# Designing a minibinder against a Jeongeupia BON domain-containing protein

Target sequence: MKTRTKTVLIASLLSLGLYAQVASGASENSQSDAQIAKAANTALQQNKQLKSFGLRAVSDKGVLTLQGTVDTPSSGALAVAVASGVDGVRDIRSDMRLPGGPLKI

Starting binder: DELAEIIRLLREGIKDDEKFIKAMQEFQKLLKRLLEKSKDDEEKRRPIKLIIEVLPQFADVMKKRPKKISVRRRSNLVDHFERFYEEVLQ

Folding the sequences together gives this model.
């Protein structure tokens, strides 16, 4: 029975799969939200007016939360517009800020 | 004043996607003209250039996804444009 090392490795992969299984059940959710967030972050990073701000988007059931600091409310509005164009986004929440305080957008 | 009229049109159309989109398009046209006249004031030009980019992207979203941009968000945006007008363009 010298194949037990192989079995232990498979069990470890299943344990990782089970730990990431939340990723598998959440992977249905996570792939949908993960795909939305990936697309949103890519879009924010590809926009030359926004990329310098290092903005971050996270998705929870299609509700996208934008995070980071922008220089003006116009930059925040642009980030919302860009994120709103991403497939699968149901709604946008803004947690973005100005250097001097909260951003109302 | 043409800018003040555009701000008024944006607020009047706040609940009407088609009116709001049209007012944003007129605002963009006006800002492009202002940009041409302000060649020697980069501090003024920079925020104008940014708003010129913002407006068509918002309009595109409103056309493709009616009601996606809430009235509250439109109101906040118009408040920003009005403050920009008063502080930067006046």
């Amino acid at each position: 029975m010298k194949t037990r090392t192989k079995t232990v490795l498979i069990a470890s992969l299943l344990s990782l799969g089970l730990y990431a299984q939340v990723a598998s059940g959440a992977s249905e959710n996570s792939q949908s939200d993960a795909q939305i967030a990936k697309a949103a972050n890519t879009a924010l990073q590809q926009n030359k007016q926004l990329k310098s701000f290092g903005l971050r988007a996270v998705s929870d059931k299609g509700v996208l939360t934008l995070q980071g600091t922008v220089d003006t409310p116009s930059s925040g509005a642009l980030a919302v517009a860009v994120a709103s164009g991403v497939d699968g986004v149901r709604d946008i929440r803004s947690d973005m800020r100005l250097p001097g305080g909260p951003l109302k957008i | 004043d043409e800018l003040a009229e555009i701000i008024r049109l944006l607020r009047e159309g706040i609940k009407d996607d088609e009116k709001f989109i049209k007012a944003m398009q007129e605002f963009q046209k006006l800002l492009k003209r202002l940009l041409e006249k302000s060649k020697d004031d980069e501090e003024k030009r920079r925020p104008i250039k940014l708003i010129i980019e913002v407006l068509p992207q918002f309009a595109d979203v409103m056309k493709k996804r009616p009601k996606k941009i809430s009235v509250r968000r439109r109101s906040n945006l118009v408040d920003h444009f009005e403050r920009f007008y008063e502080e930067v363009l006046q």

Every structure and every effect on binding described here is computed, not measured.

## Step 1: Pro47Glu + Val61Ile

What do two replacements in helix 3 do to the starting binder?

Prediction: Computed binding goes up sharply, and this becomes the parent sequence for further steps. Pro47 has no steady partner, whereas Glu47 hydrogen-bonds to target Thr72 and Ser74. The larger Ile61 keeps valine's contact with target Ser84 and adds Ala81. Either gain may contribute.

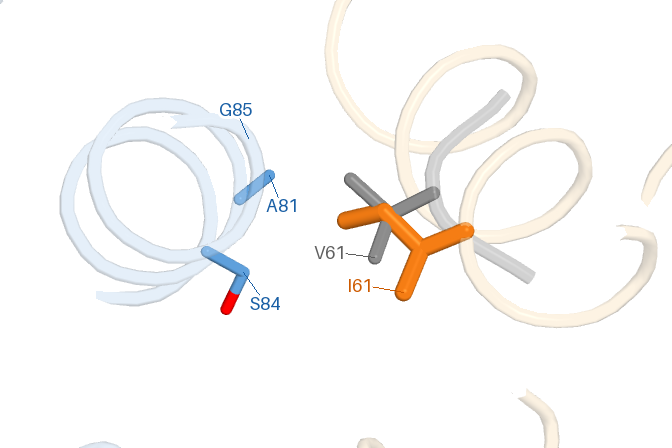
Val61Ile, with the old side chain gray, the new one orange, and target Ala81, Ser84 and Gly85 blue. These views use one predicted model apiece and draw its polar contacts as dashes; the text counts only contacts that most of the models share.

## Step 2: Glu47Ala + Phe58Tyr + Arg65Leu

What follows from removing two charges and adding a hydroxyl?

Prediction: The predicted effect is strongly negative. The variant cannot be placed reliably, so explanations are tentative. Alanine cannot make Glu47's hydrogen bonds, and tyrosine may bring its hydroxyl into Phe58's nonpolar site on target Ala77, Val80 and Ala81.

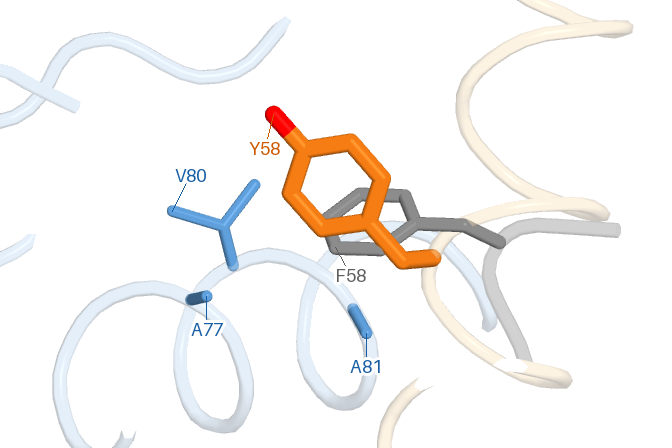
Phe58Tyr laid onto the parent's pose, beside target Ala77, Val80 and Ala81.

## Step 3: Lys68Arg

Does it matter which positive residue occupies this binder loop?

Prediction: Computed binding goes down. Both residues hydrogen-bond to the backbone of target Ser84 and Val89, so the contacts do not explain the difference.

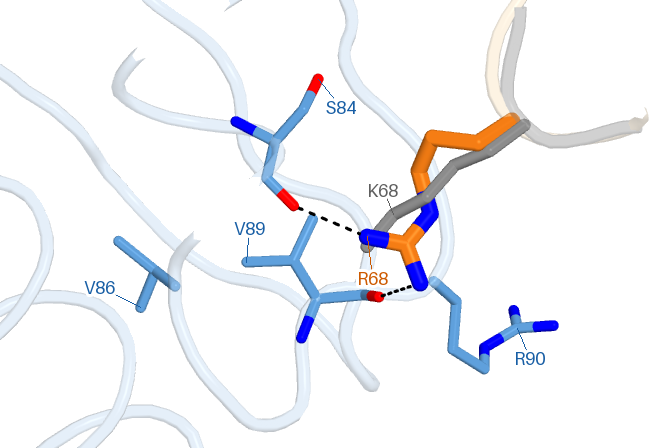
Lys68Arg beside target Ser84, Val86, Val89 and Arg90.

## Step 4: Arg46Glu + Leu50Val + Glu53Asp

How does helix 3 respond to a reversed charge and two shorter side chains?

Prediction: The variant is predicted to bind much more weakly. Arg46's salt bridge to target Asp71 disappears, and glutamate may repel that aspartate. Val50 only grazes target Gln49 and Ser74, where leucine packs, while Asp53 loses target Asn47 and Leu78. The whole binder shifts, making blame hard to assign.

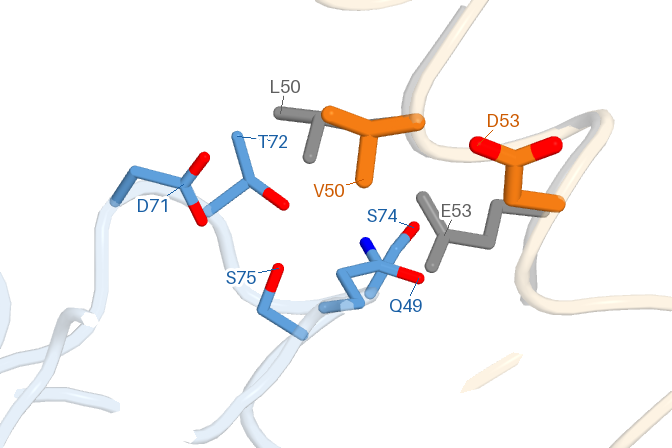
Leu50Val + Glu53Asp near target Gln49, Ser74 and Ser75, with the old binder laid onto the new pose.

## Step 5: Ile51Asn

What happens when a hydrophobic position in helix 3 turns polar?

Prediction: The replacement is predicted to stabilize the complex and joins the parent sequence. Isoleucine merely brushes target Ser74, whereas asparagine hydrogen-bonds to it, probably a better match for this polar spot. Binder Arg65 and Arg72 also gain salt bridges to target Asp87 and Asp91.

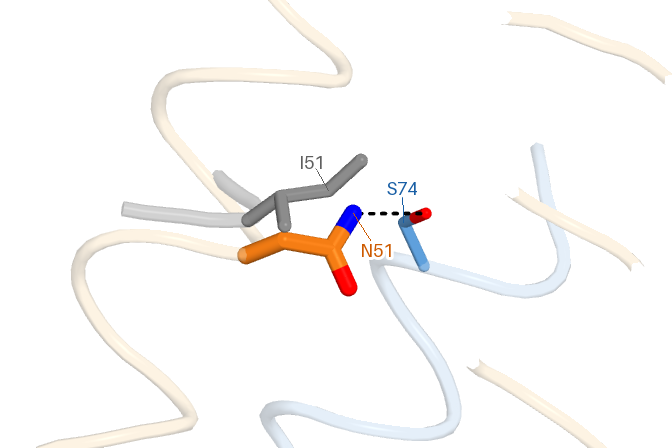
Ile51Asn beside target Ser74.

## Step 6: Leu50Phe + Val54Phe + Ile69Leu

What do two aromatic rings in helix 3 and a loop leucine bring?

Prediction: Computed binding goes down. The phenylalanines retain the old partners, and Leu69 reaches target Val80 and Ala81. However, binder Arg46 and Glu47 lose their polar bonds to target Asp71, Thr72 and Ser74, suggesting that the added bulk displaces the helix.

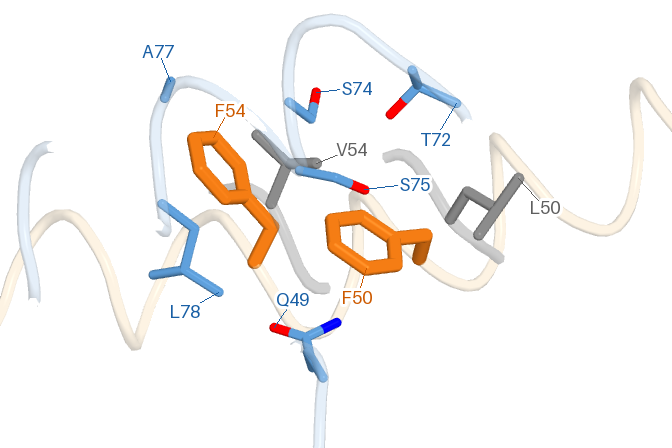
Leu50Phe + Val54Phe near target Gln49, Ser74, Ala77 and Leu78, with the old binder laid onto the new pose.

## Step 7: Gln57Thr + Arg65Asn + Asn76Ile

How do replacements across helix 3, the loop and helix 4 add up?

Prediction: The variant is predicted to bind more tightly and becomes the parent sequence. Ile76 packs against target Ile105, which asparagine only grazes, and binder Lys68 gains backbone partners in target Ser84 and Val86. These gains may outweigh losing position 57's contact with target Val82 and Arg65's salt bridge.

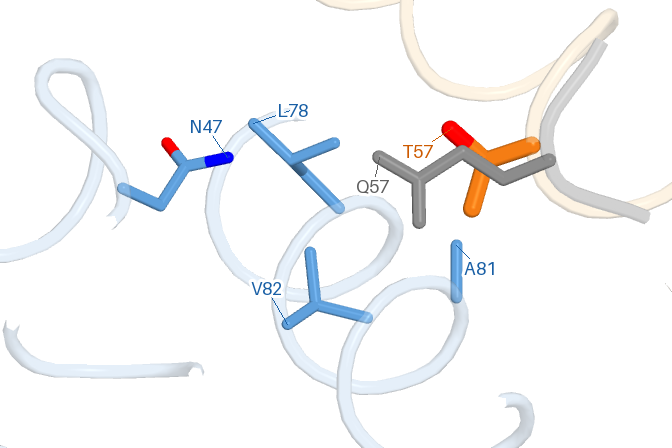
Gln57Thr beside target Asn47, Leu78, Ala81 and Val82.

## Step 8: Thr57Ile + Arg73Thr

What if helix 3 gains an isoleucine while helix 4 trades arginine for threonine?

Prediction: Computed binding is about unchanged, and the parent sequence stays. Ile57 still touches target Ala81. Thr73 gives up arginine's contacts with target Val80, Ile92 and Ile105, but it and binder Ser70 hydrogen-bond to target Asp91, perhaps compensating.

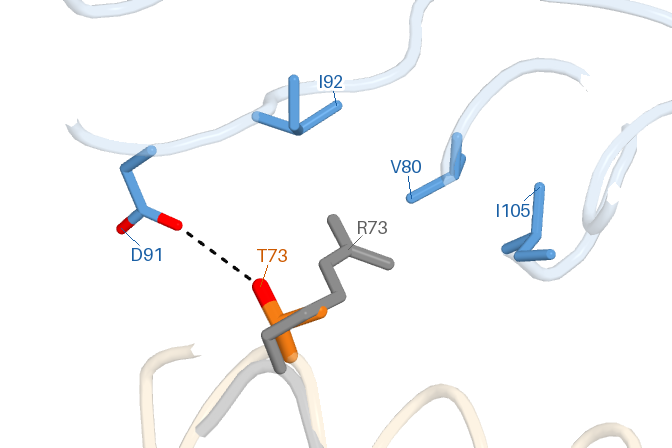
Arg73Thr beside target Val80, Asp91, Ile92 and Ile105.

## Step 9: Ile61Leu + Arg72Tyr + Phe84Tyr

What comes of a leucine in helix 3 and two tyrosines in helix 4?

Prediction: The predicted effect is negative. Binder positions 61 and 84 keep their contacts, while Tyr72 loses arginine's salt bridge to target Asp91. That lost charge pair is a plausible cause, though it is not isolated.

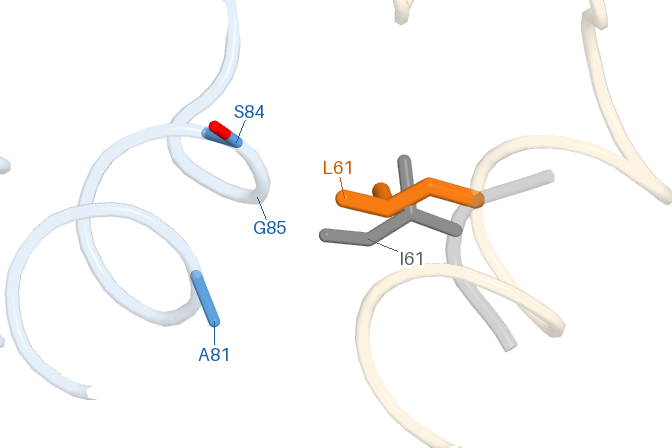
Ile61Leu beside target Ala81, Ser84 and Gly85.

## Step 10: Asn51Asp + Arg73Asn

How does the binder fare with one acid more and one arginine fewer?

Prediction: The pair is predicted to destabilize the complex greatly. Asp51 still hydrogen-bonds to target Ser74, but binder Glu47 no longer does. Asn73 switches to target Asp91, as Thr73 does in step 8, so suspicion falls on repulsion between binder Asp51 and Glu47, one helical turn apart.

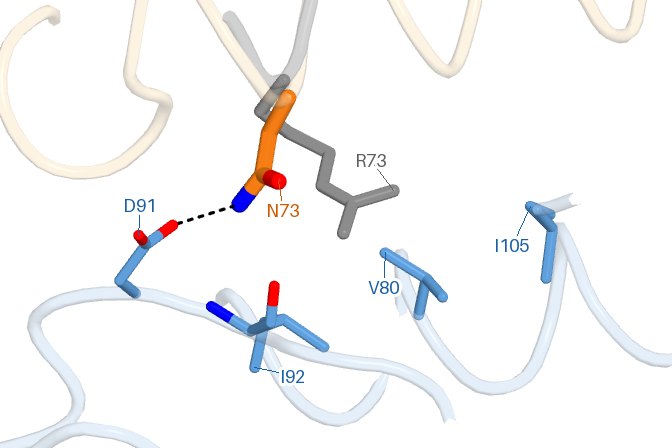
Arg73Asn beside target Val80, Asp91, Ile92 and Ile105.

## Step 11: Phe58Ser + Ile61Val + Arg73Ala

What is the effect of three smaller side chains?

Prediction: The variant is predicted to bind more weakly. Ser58 and Ala73 no longer pack against target Val80, and Val61 keeps target Gly85 but loses Ser84. Thinner coverage of the target helix probably accounts for the decline.

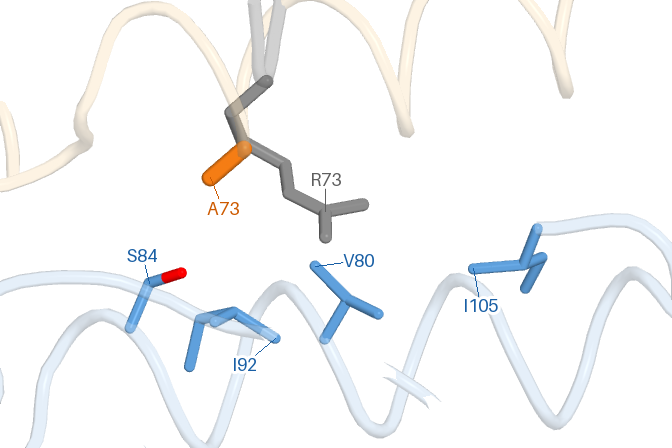
Arg73Ala beside target Val80, Ser84, Ile92 and Ile105.

## Step 12: Glu47Lys + Phe58Met + Arg83Glu

What do two charge reversals and a methionine do?

Prediction: The predicted effect is roughly neutral, and nothing is carried forward. Lys47 touches target Thr72 without glutamate's hydrogen bonds, Met58 loses target Val80, and Glu83 releases the backbone of target Lys104. New packing by binder Lys68 and Arg73 may offset these losses.

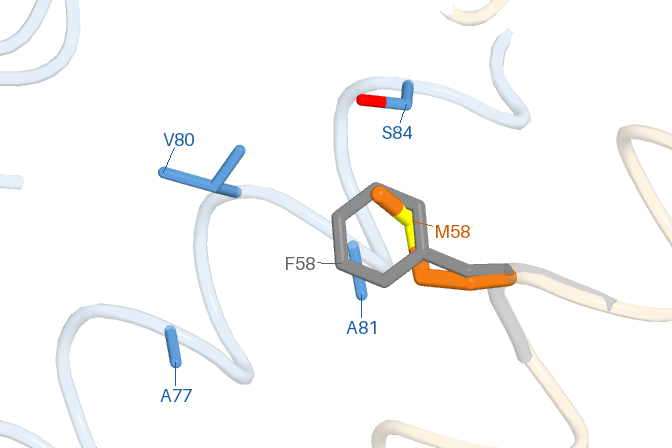
Phe58Met beside target Ala77, Val80, Ala81 and Ser84.

## Step 13: Arg46Lys + Phe58Ile

What if side-chain shapes change while charge and hydrophobic character remain?

Prediction: Computed binding holds about level, so the parent sequence remains. Lys46 preserves the salt bridge to target Asp71, though not the hydrogen bond to Ser75. Ile58 keeps target Ala81 but loses Val80, suggesting that the aromatic ring is dispensable.

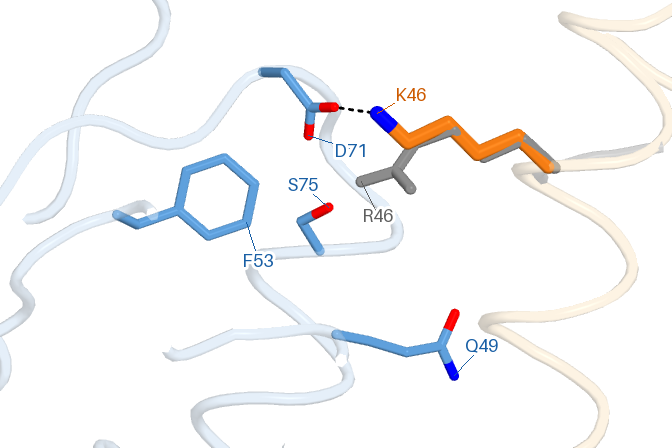
Arg46Lys beside target Gln49, Phe53, Asp71 and Ser75.

## Step 14: Glu47Leu + Lys68Trp + Ile76Tyr

How does the interface take a leucine and two aromatic residues?

Prediction: Together they are predicted to destabilize the complex. Tyr76 still rests against target Ile105, but Leu47 loses glutamate's hydrogen bonds and Trp68 finds no steady partner. Because step 12 tolerates a similar loss at position 47, Lys68's missing bonds to the target backbone seem the likelier cause.

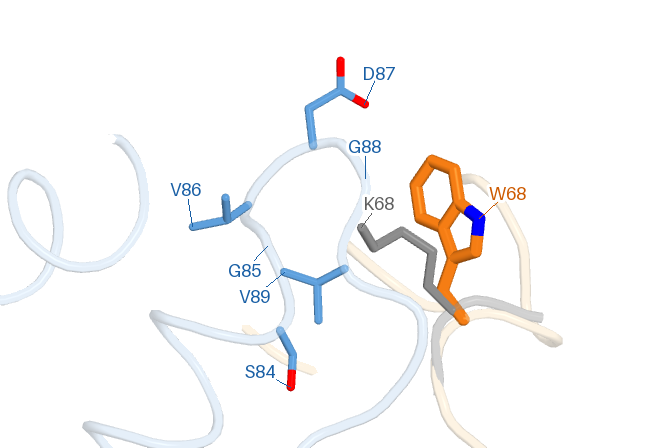
Lys68Trp beside target Ser84 through Val89.

## Step 15: Arg46Ile + Glu53Asp

What happens when helix 3 drops a positive charge and shortens an acid?

Prediction: Computed binding hardly moves, and the parent sequence is kept. Ile46 loses target Asp71 and Ser75, while Asp53 exchanges target Asn47 and Leu78 for a hydrogen bond to Gln49. This hints that step 4's decline owes more to Glu46, Val50 or the combination.

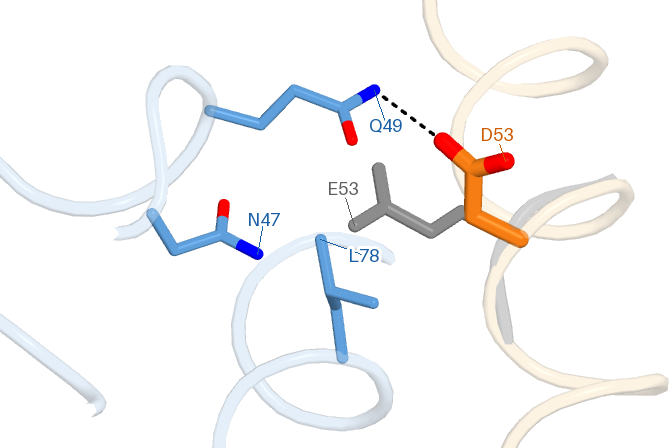
Glu53Asp beside target Asn47, Gln49 and Leu78.

## Step 16: Lys68Arg + Ile69His

How does a loop arginine behave with histidine next door?

Prediction: The predicted effect is negative. His69 hydrogen-bonds to target Ser84, which isoleucine only skims, but Arg68 loses lysine's bonds to the backbone of target Ser84, Val86 and Val89. Together with step 3, this suggests that lysine's compact charged tip fits that backbone better.

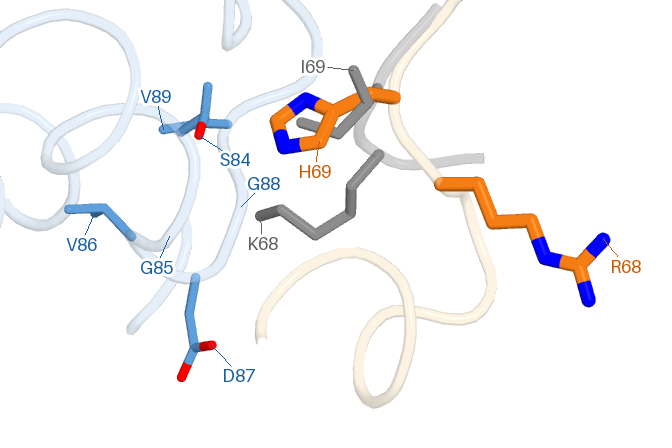
Lys68Arg + Ile69His beside target Ser84 through Val89.

## What this target wants from a binder

The best design comes from step 7 and carries Pro47Glu + Ile51Asn + Gln57Thr + Val61Ile + Arg65Asn + Asn76Ile. It is predicted to bind much more tightly than the start, with a confidently modelled interface.

Final binder: DELAEIIRLLREGIKDDEKFIKAMQEFQKLLKRLLEKSKDDEEKRREIKLNIEVLPTFADIMKKNPKKISVRRRSILVDHFERFYEEVLQ

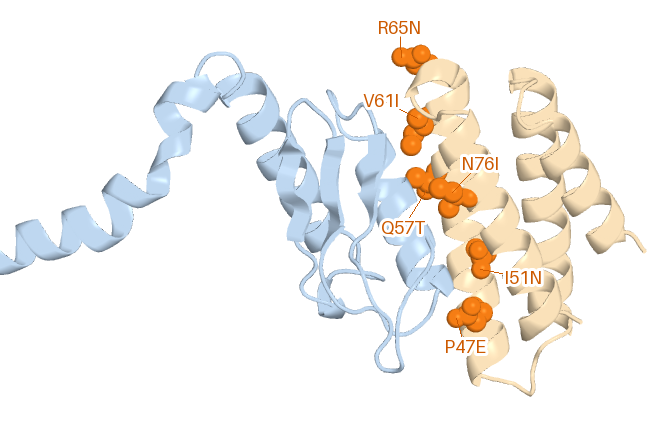
The final complex, with the target pale blue, the binder pale orange, and side chains that differ from the start as orange spheres.

The predictions favor polar partners for target Thr72 and Ser74. Binder Asn51 has the clearest support, while Glu47 arrives in a successful pair but appears replaceable. Along the target helix, they favor moderately sized hydrophobic residues, namely binder Leu50, Val54 and Ile61, with phenylalanine, methionine or isoleucine at position 58.

In the binder loop, they favor lysine specifically at position 68, facing the target backbone. In helix 4, binder Ile76 against target Ile105 and binder Arg72 against target Asp91 look useful, although that evidence comes from combined replacements.

The predictions argue against replacing binder Lys68, even with arginine. Less certainly, they also disfavor acids at binder positions 46 or 51, aromatic rings at both 50 and 54, tyrosine at 58, and shrinking 58, 61 and 73 together.